# Nanobody variants against the chaperone TorD

The target is the cytoplasmic chaperone TorD from Enterobacterales, possibly a single domain of it.

Target sequence: MGKPMTTELSALKEAIALAGSQSELARRISKLTCTNVKQQQVWNWVNRSQKTPSKHVIAIESVTGVSRSKLRPDLYPS

Starting nanobody, numbered sequentially along the chain rather than by an antibody scheme: QVQLVESGGGSVQPGESLRLSCQASGRLDSLYAMAWYRQAPGKQRELVARIGITGGTIYGDSAWGRFTISRDNTRNTVYLQMTSLNVEDTAVYYCNGLGFLSPESPRLEDYWGRGTQVTVSS

A model of the two together, with the target as the first chain:
């Protein structure tokens, strides 16, 4: 019995798959933004928040090509 | 659970083009991305390109604007269009799929095809 997946979570999971792993997504975000995003934070986004945090949406779009309107349609309506 | 079958490999001369295809079958609803990797003799397998279910793309350094990945969702097929091929592109090209074990799992699983040989020689 699986629960329905939100568009936001599906887009985040696509971004992780495009990067290849949670660790690699974290590394690419960190490199782009000159910050220190850790794999554990990406894990929390998937398993606890079940959406991309607003401060990382643009970076994730930039490194993966997954649209900001799919990652956070509440913040970036299309 | 996911089967990947590559085609389109072969022998070409430098400067020519080649299009690889990878058809996916099985549990396709779990796939979030598909990719092309390559492995030349004596080298480690490397990412060439990856494409997500909504069309986002990532290219490896070896693609360098010469290769284009694309997806036909109606045929569950991913393509690699290769242009301006040179001898350094000689490799076995592997189709890869990335999926999650379940909707709640954070772990990605890799699925691999058998590979298709691309040989560029003058």
């Amino acid at each position: 019995m699986g629960k329905p997946m939100t568009t936001e979570l599906s887009a985040l999971k696509e971004a992780i798959a495009l990067a290849g792993s949670q660790s690699e997504l974290a590394r690419r975000i960190s490199k782009l933004t000159c910050t220190n995003v850790k794999q554990q934070q990406v894990w929390n986004w998937v398993n606890r928040s079940q959406k991309t945090p607003s401060k990382h949406v643009i970076a994730i779009e930039s490194v993966t090509g997954v649209s900001r309107s799919k990652l956070r349609p509440d913040l970036y309506p299309s | 659970q996911v089967q990947l079958v590559e085609s389109g490999g072969g022998s070409v001369q430098p400067g020519e083009s080649l299009r690889l295809s990878c058809q996916a079958s099985g549990r396709l609803d779990s796939l979030y991305a598909m990719a092309w990797y390559r492995q030349a003799p004596g080298k480690q397998r490397e990412l060439v390109a990856r494409i997500g279910i909504t069309g986002g793309t990532i290219y490896g350094d070896s693609a360098w604007g010469r290769f284009t990945i694309s997806r036909d969702n109606t045929r569950n097929t991913v393509y690699l269009q290769m242009t301006s091929l040179n001898v350094e592109d000689t490799a076995v090209y592997y189709c890869n799929g990335l999926g999650f074990l379940s909707p709640e799992s954070p772990r990605l699983e890799d699925y691999w095809g058998r590979g298709t040989q691309v040989t560029v020689s003058s």

All structures and binding effects described here are computed by prediction, and none is measured at the bench.

1. The substitutions are A to Y at position 33 and I to Y at position 58. Relative to the starting design, they seem to strongly disfavor complex formation in the prediction. Originally, binder A33 in CDR1 rests on target A17, and binder I58 in CDR2 lies against target L18, R28 and T64. The variant has no reliable placement on the target. Tyrosine may be too bulky for either site, but the two effects cannot be separated. Both substitutions are dropped.

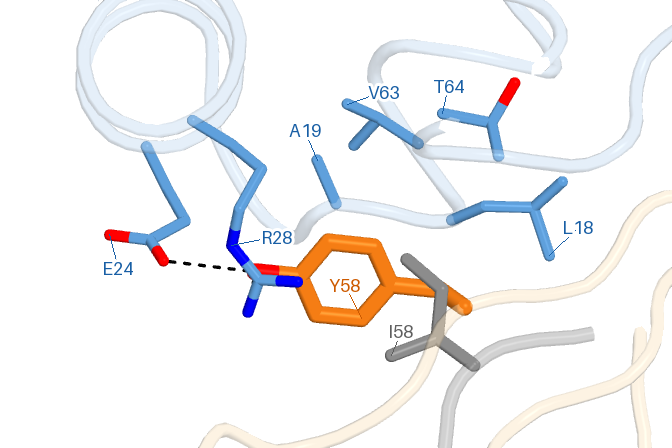
I to Y at position 58 near target L18, R28 and T64, with the old side chain in gray, the new one in orange and target residues in blue. The close-ups each come from a single predicted structure, whose polar contacts are dashed; only those that persist from model to model count as bonds in the text.

2. The variant with Y to R at position 32 is predicted to leave the binder less able to bind. The CDR1 tyrosine lies across S10, K13 and E14 on a target helix, whereas with arginine the complex is uncertain. Although arginine could in principle pair with E14, it lacks the broad ring and brings positive charge near K13, which may explain the loss. Y32 stays.

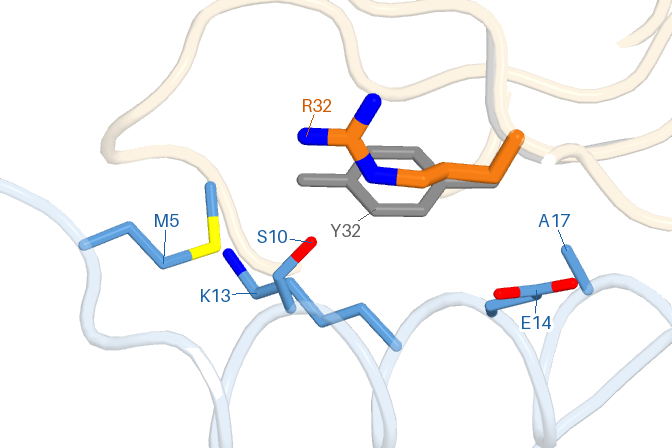
Y to R at position 32, with target S10, K13 and E14.

3. The predicted effect of G to A at position 56 on binding is positive. The CDR2 glycine only grazes target E14, L18, T64 and G65, while alanine settles against G65 and V66 in a target loop. The added methyl group probably fills a small gap, and it may also make the binder's loop less flexible. This variant becomes the best design so far.

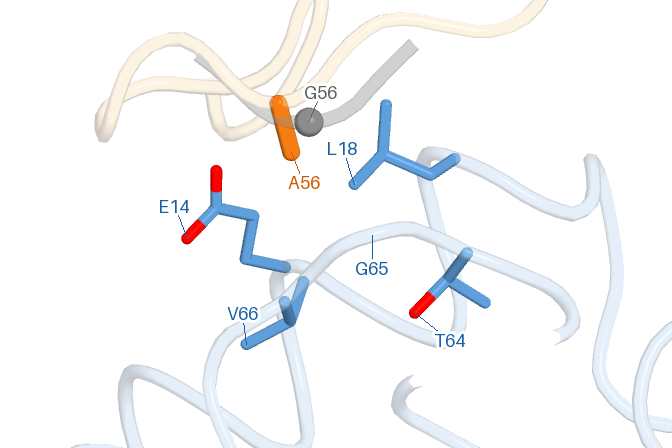
G to A at position 56, with target T64, G65 and V66.

4. Relative to the best design so far, T to S at position 54 with P to V at position 106 is predicted to favor complex formation. Binder S54 keeps the backbone and side-chain hydrogen bonds that threonine makes to target E14, but gives up the packing against E14 and K70. In CDR3, V106 retains proline's backbone hydrogen bond to target Q22 and its contact with W43 and N47, and also reaches V46. Binder S105 gains a backbone hydrogen bond to target K13. A better seated CDR3 is a plausible cause, though neither substitution is tested alone. Both are carried forward.

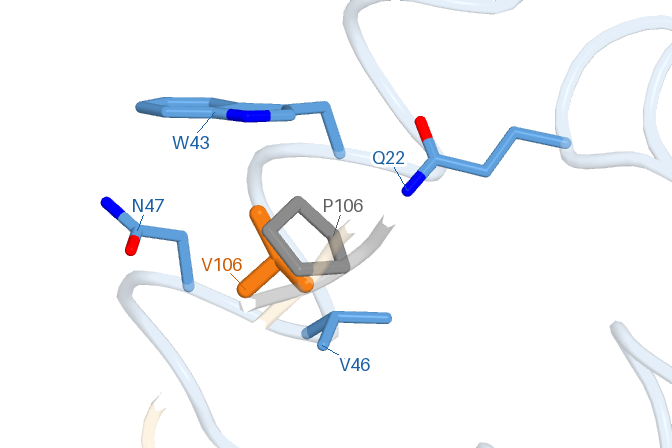
P to V at position 106, with target Q22, W43, V46 and N47.

5. This variant combines D to N at position 29, A to S at position 33, M to L at position 34 and V to S at position 106. It is expected to bind less well than the best design so far. Binder positions 29 and 34 have no stable target contact before or after. S33 adds a hydrogen bond to the backbone of target A17, and binder L98 picks up target G20. S106 keeps Q22 and V46, loses W43, and trades packing on N47 for a hydrogen bond. The new polar contacts may not repay the lost nonpolar surface. None of the substitutions is kept.

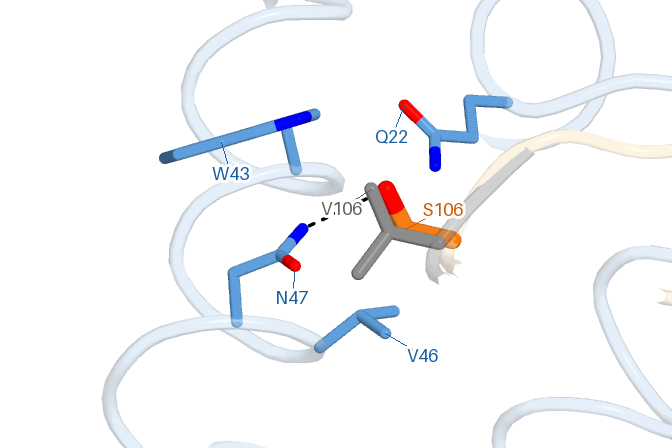
V to S at position 106, with target Q22, W43, V46 and N47.

6. The computed effect of D to S at position 29 with Y to W at position 32 is about neutral. Binder residue 29 stays out of the interface. Tryptophan covers target S10, K13 and E14 as tyrosine does, and its larger ring extends to M5. Elsewhere, binder L98 loses target A17 and binder V106 loses target W43, so gains and losses may cancel. The best design so far is unchanged.

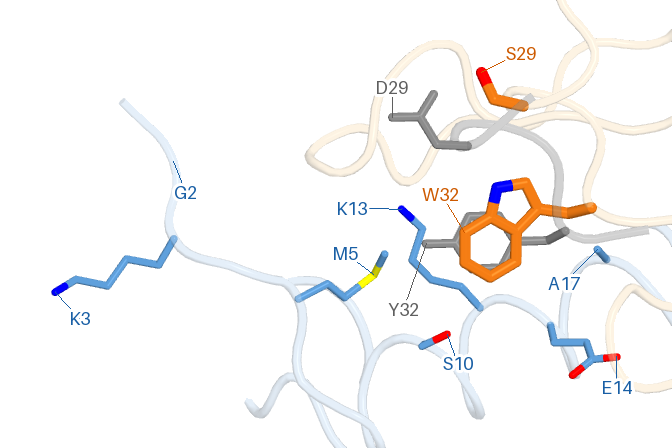
Y to W at position 32 and D to S at position 29, with target M5, S10, K13 and E14.

7. The substitutions are D to S at position 29, Y to W at position 32, I to R at position 53 and E to Y at position 104. Relative to the best design so far, they seem to leave predicted complex formation essentially unaffected. Binder S29 and W32 behave as in variant 6. R53 keeps the backbone hydrogen bond to target E14 but loses isoleucine's packing there, and no salt bridge appears. Y104, replacing a residue with no steady contact, merely brushes target G2, K3 and K13. Binder L98 shifts from target A17 to G20, and V106 again loses target W43. Nothing is carried forward.

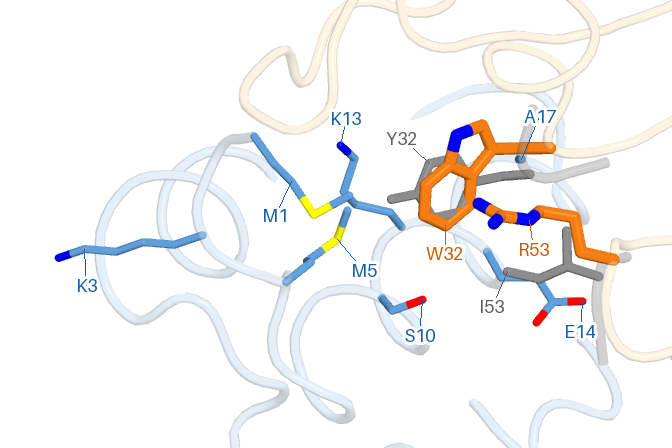
Y to W at position 32 and I to R at position 53, with target M5, S10, K13 and E14.

8. The variant with Y to G at position 32 is predicted to leave the binder much less able to bind. Without the ring, the packing on target S10, K13 and E14 disappears, and glycine makes only faint contact with E14 and A17. As a single substitution, this is direct evidence that the modelled interface depends on the side chain here, probably because it covers so much of the helix face. Tyrosine stays.

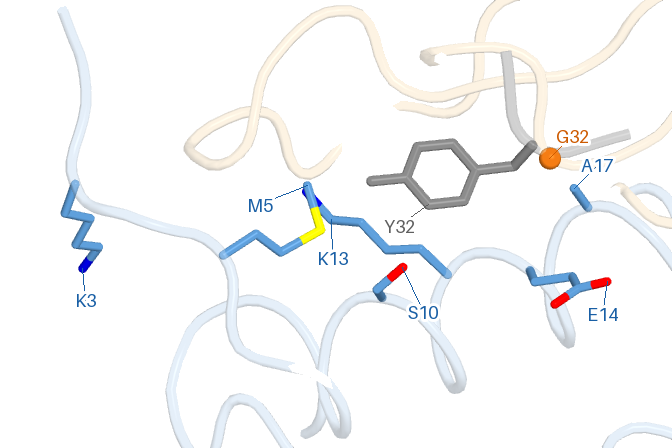
Y to G at position 32, with target S10, K13, E14 and A17.

9. The predicted effect of Y to M at position 32 with A to F at position 33 is strongly negative. The binder's contacts with target S10, K13, E14 and A17 give way to a complex that cannot be placed with confidence. Methionine is a narrow substitute for a ring, and phenylalanine may crowd the spot where alanine meets A17. Crowding would also fit variant 1, though position 33 never changes alone. Both substitutions are dropped.

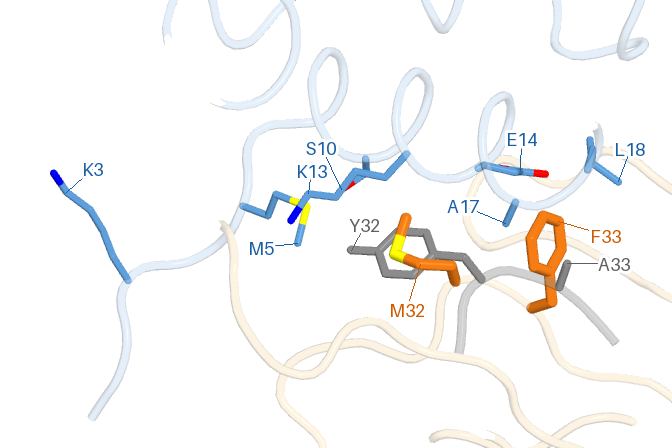
Y to M at position 32 and A to F at position 33, with target S10, K13, E14 and A17.

10. Relative to the best design so far, M to W at position 34 with S to K at position 54 is predicted to strongly disfavor complex formation. No dependable binding arrangement emerges. Binder M34 has no steady target contact and typically points into the nanobody core, where tryptophan could distort CDR1. Binder S54 hydrogen-bonds to target E14, and lysine may be too long to do the same, besides bringing its charge near target K70. Either could be responsible, and neither is kept.

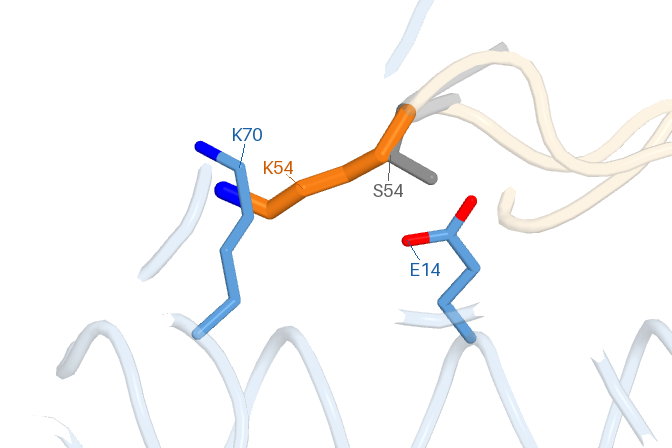
S to K at position 54, with the variant laid onto the earlier design's pose beside target E14 and K70.

11. The variant with I to H at position 53 and V to N at position 106 is expected to leave the binder less able to bind. Binder H53 keeps isoleucine's contacts with target E14 and adds a hydrogen bond to it. N106 touches only target N47, losing the backbone hydrogen bond to Q22 and the packing on W43 and V46. The loss around CDR3 is the likelier cause, since asparagine offers little nonpolar surface. The variant is set aside.

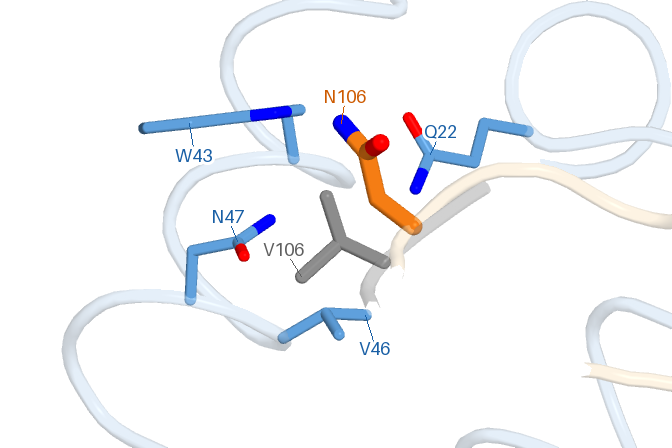
V to N at position 106, with target Q22, W43, V46 and N47.

12. The modelled effect of Y to P at position 32 with S to T at position 102 is negative. Proline sits against target E14 and A17 but does not reach S10 or K13 as tyrosine does. Binder T102 loses serine's marginal contact with target K13. Reduced coverage of the helix would agree with variant 8, although proline may also reshape CDR1. Neither substitution is retained.

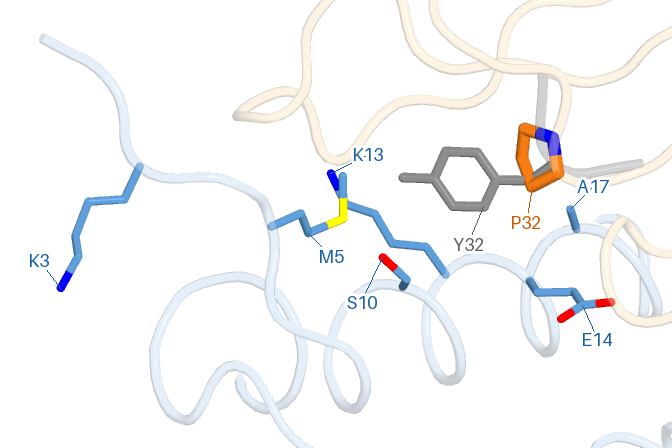
Y to P at position 32, with target S10, K13, E14 and A17.

13. The substitutions are L to F at position 31, R to K at position 50, G to S at position 52 and F to L at position 100. Together they seem to strongly disfavor complex formation in the prediction, and the binder's placement becomes uncertain. In the best design so far, binder R50 lies against target L18 and hydrogen-bonds to its backbone, G52 skims target E14 and L18, and F100 rests on target K13. Binder L31 has no stable contact. With all three CDRs altered, the cause cannot be assigned, and all four substitutions are dropped.

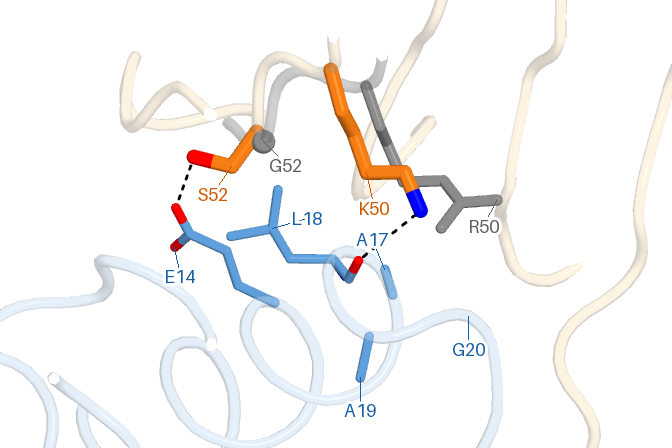
R to K at position 50 and G to S at position 52, with target E14, A17 and L18.

14. This variant has Y to F at position 32, M to I at position 34, A to G at position 56 and V to P at position 106. It is predicted to bind less well than the best design so far. Binder F32 keeps tyrosine's contacts and adds target M5, while I34 remains away from the target. G56 loses its firm contact with target G65, and P106 holds only target W43, without Q22, V46 or N47. These two reversions undo parts of variants 3 and 4, which may account for the decline. The variant is not kept.

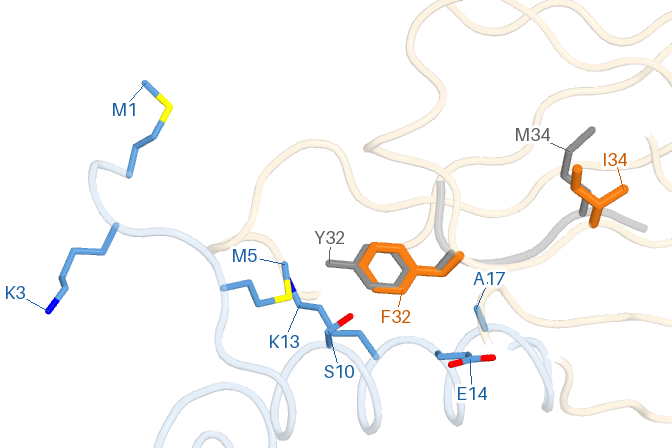
Y to F at position 32 and M to I at position 34, with target M5, S10, K13 and E14.

15. The substitutions are Y to W at position 32, M to V at position 34, I to V at position 58 and V to T at position 106. Their predicted effect on binding is positive. Binder W32 adds target M5 to the helix contacts, and V34 makes no steady target contact. V58 touches target L18 and T64, where isoleucine had been reaching only L18. T106 gives up target Q22 and W43 but packs against V46 and N47 and hydrogen-bonds to N47, offering a hydroxyl on a valine-like shape. Tryptophan brings no net gain in variants 6 and 7, so the benefit may come from the other substitutions or the combination. All four enter the best design so far.

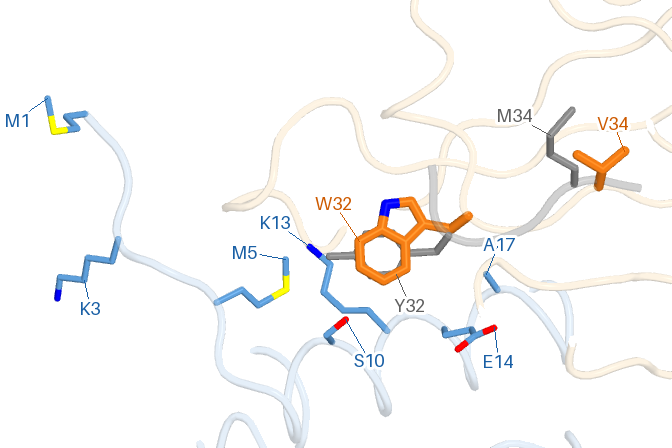
Y to W at position 32 and M to V at position 34, with target M5, S10, K13 and E14.

16. Relative to the best design so far, R to K at position 50 is predicted to disfavor complex formation. Like arginine, lysine lies against target L18 and hydrogen-bonds to its backbone, so the local contacts do not explain the result. Elsewhere, binder A33 gains target L18 and A56 gains target V66, but V58 loses target L18 and T106 loses target N47. Arginine's flat guanidinium group may hold the binder in a better orientation. R50 stays.

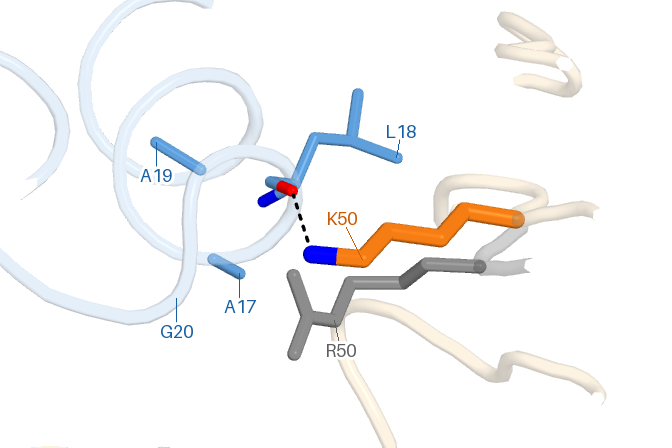
R to K at position 50, with target A17, L18, A19 and G20.

17. The variant with W to K at position 32 and I to Y at position 51 is expected to leave the binder far less able to bind. The prediction settles on no clear complex. Lysine replaces the ring covering target M5, S10, K13 and E14 with a flexible positive side chain, recalling variant 2. Binder I51 has only slight contact with target L18, and tyrosine there might disturb the base of CDR2. Both substitutions are dropped.

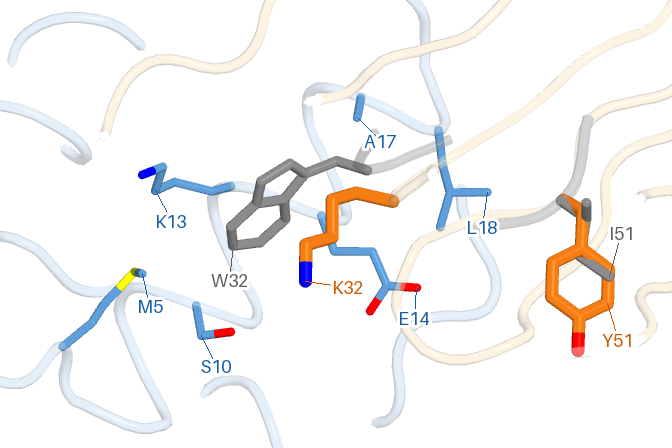
W to K at position 32 and I to Y at position 51, with the variant laid onto the earlier design's pose beside target M5, S10, K13, E14 and L18.

18. The computed effect of R to Y at position 50 with T to I at position 57 is strongly negative. Again the binder has no trustworthy position on the target. Tyrosine is unlikely to reproduce arginine's reach to the backbone of target L18, whereas binder T57 only grazes target T64. Position 50 is therefore the more likely source, though it is not isolated here. Neither substitution is kept.

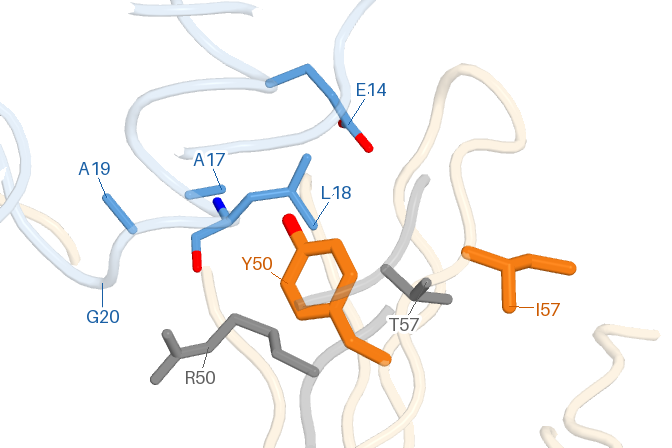
R to Y at position 50 and T to I at position 57, with target A17, L18, A19 and G20.

19. The substitutions are W to Q at position 32, R to N at position 50, F to L at position 100 and S to N at position 105. Relative to the best design so far, they are predicted to strongly disfavor complex formation. The binder moves to a different pose. Its Q32 leaves the S10 to E14 helix face and just brushes target L32, while N50 abandons target L18 to pack against and hydrogen-bond with K31. Binder L100 and N105 lose the contacts their predecessors make with target K13. Removing several anchors together probably releases the original arrangement. The variant is discarded.

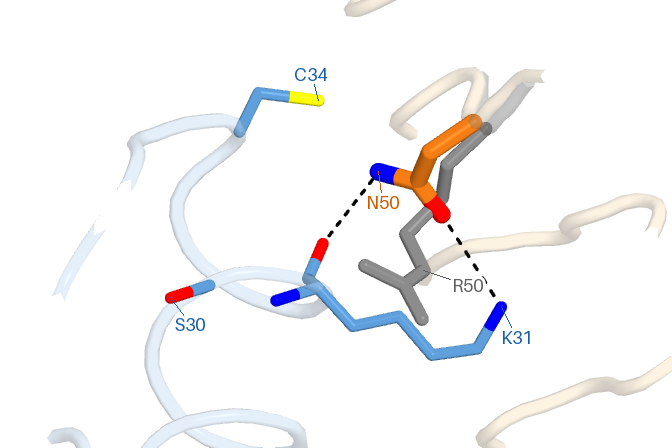
R to N at position 50, with the old binder laid onto the new pose beside target S30, K31 and C34.

The best design overall is variant 15, which differs from the start by W32, V34, S54, A56, V58 and T106. It is predicted to bind far better than the starting design, with a confidently modelled interface.

Final sequence: QVQLVESGGGSVQPGESLRLSCQASGRLDSLWAVAWYRQAPGKQRELVARIGISGATVYGDSAWGRFTISRDNTRNTVYLQMTSLNVEDTAVYYCNGLGFLSPESTRLEDYWGRGTQVTVSS

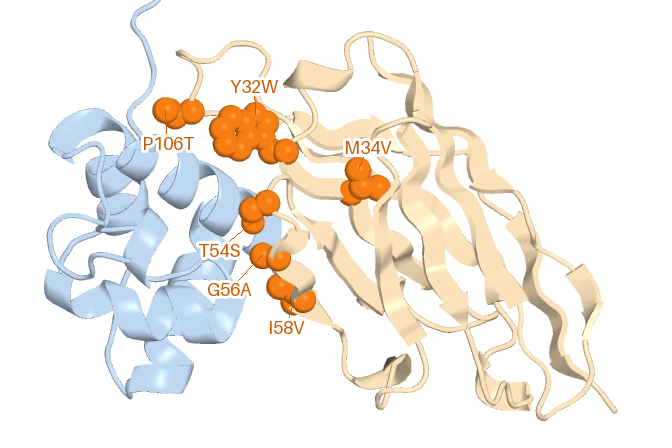
The final complex, with the target in pale blue, the binder in pale orange and side chains that differ from the start as orange spheres.

The predictions favor a binder that covers the target helix from S10 to L18. This calls for an aromatic ring at binder position 32, tryptophan or tyrosine, a small residue at 33 against target A17, and arginine at 50 against target L18 and its backbone. Binder I53 and S54 hold target E14 through hydrogen bonds. In CDR3, F100 and the backbones of P103 and S105 engage target K13, while L98 rests on target G20 and L108 on I16 and A17.

Around that helix, the predictions favor compact side chains: alanine over glycine at binder position 56 beside target G65, valine or isoleucine at 58 against target L18, and threonine or valine at 106 against target V46 and N47. The choices at 58 and 106 rest on combined substitutions. Single substitutions argue against glycine or arginine at 32 and lysine at 50. With less certainty, the predictions also advise avoiding rings at 33 and 58, lysine at 54, and extra hydrogen bonds that come at the cost of packing.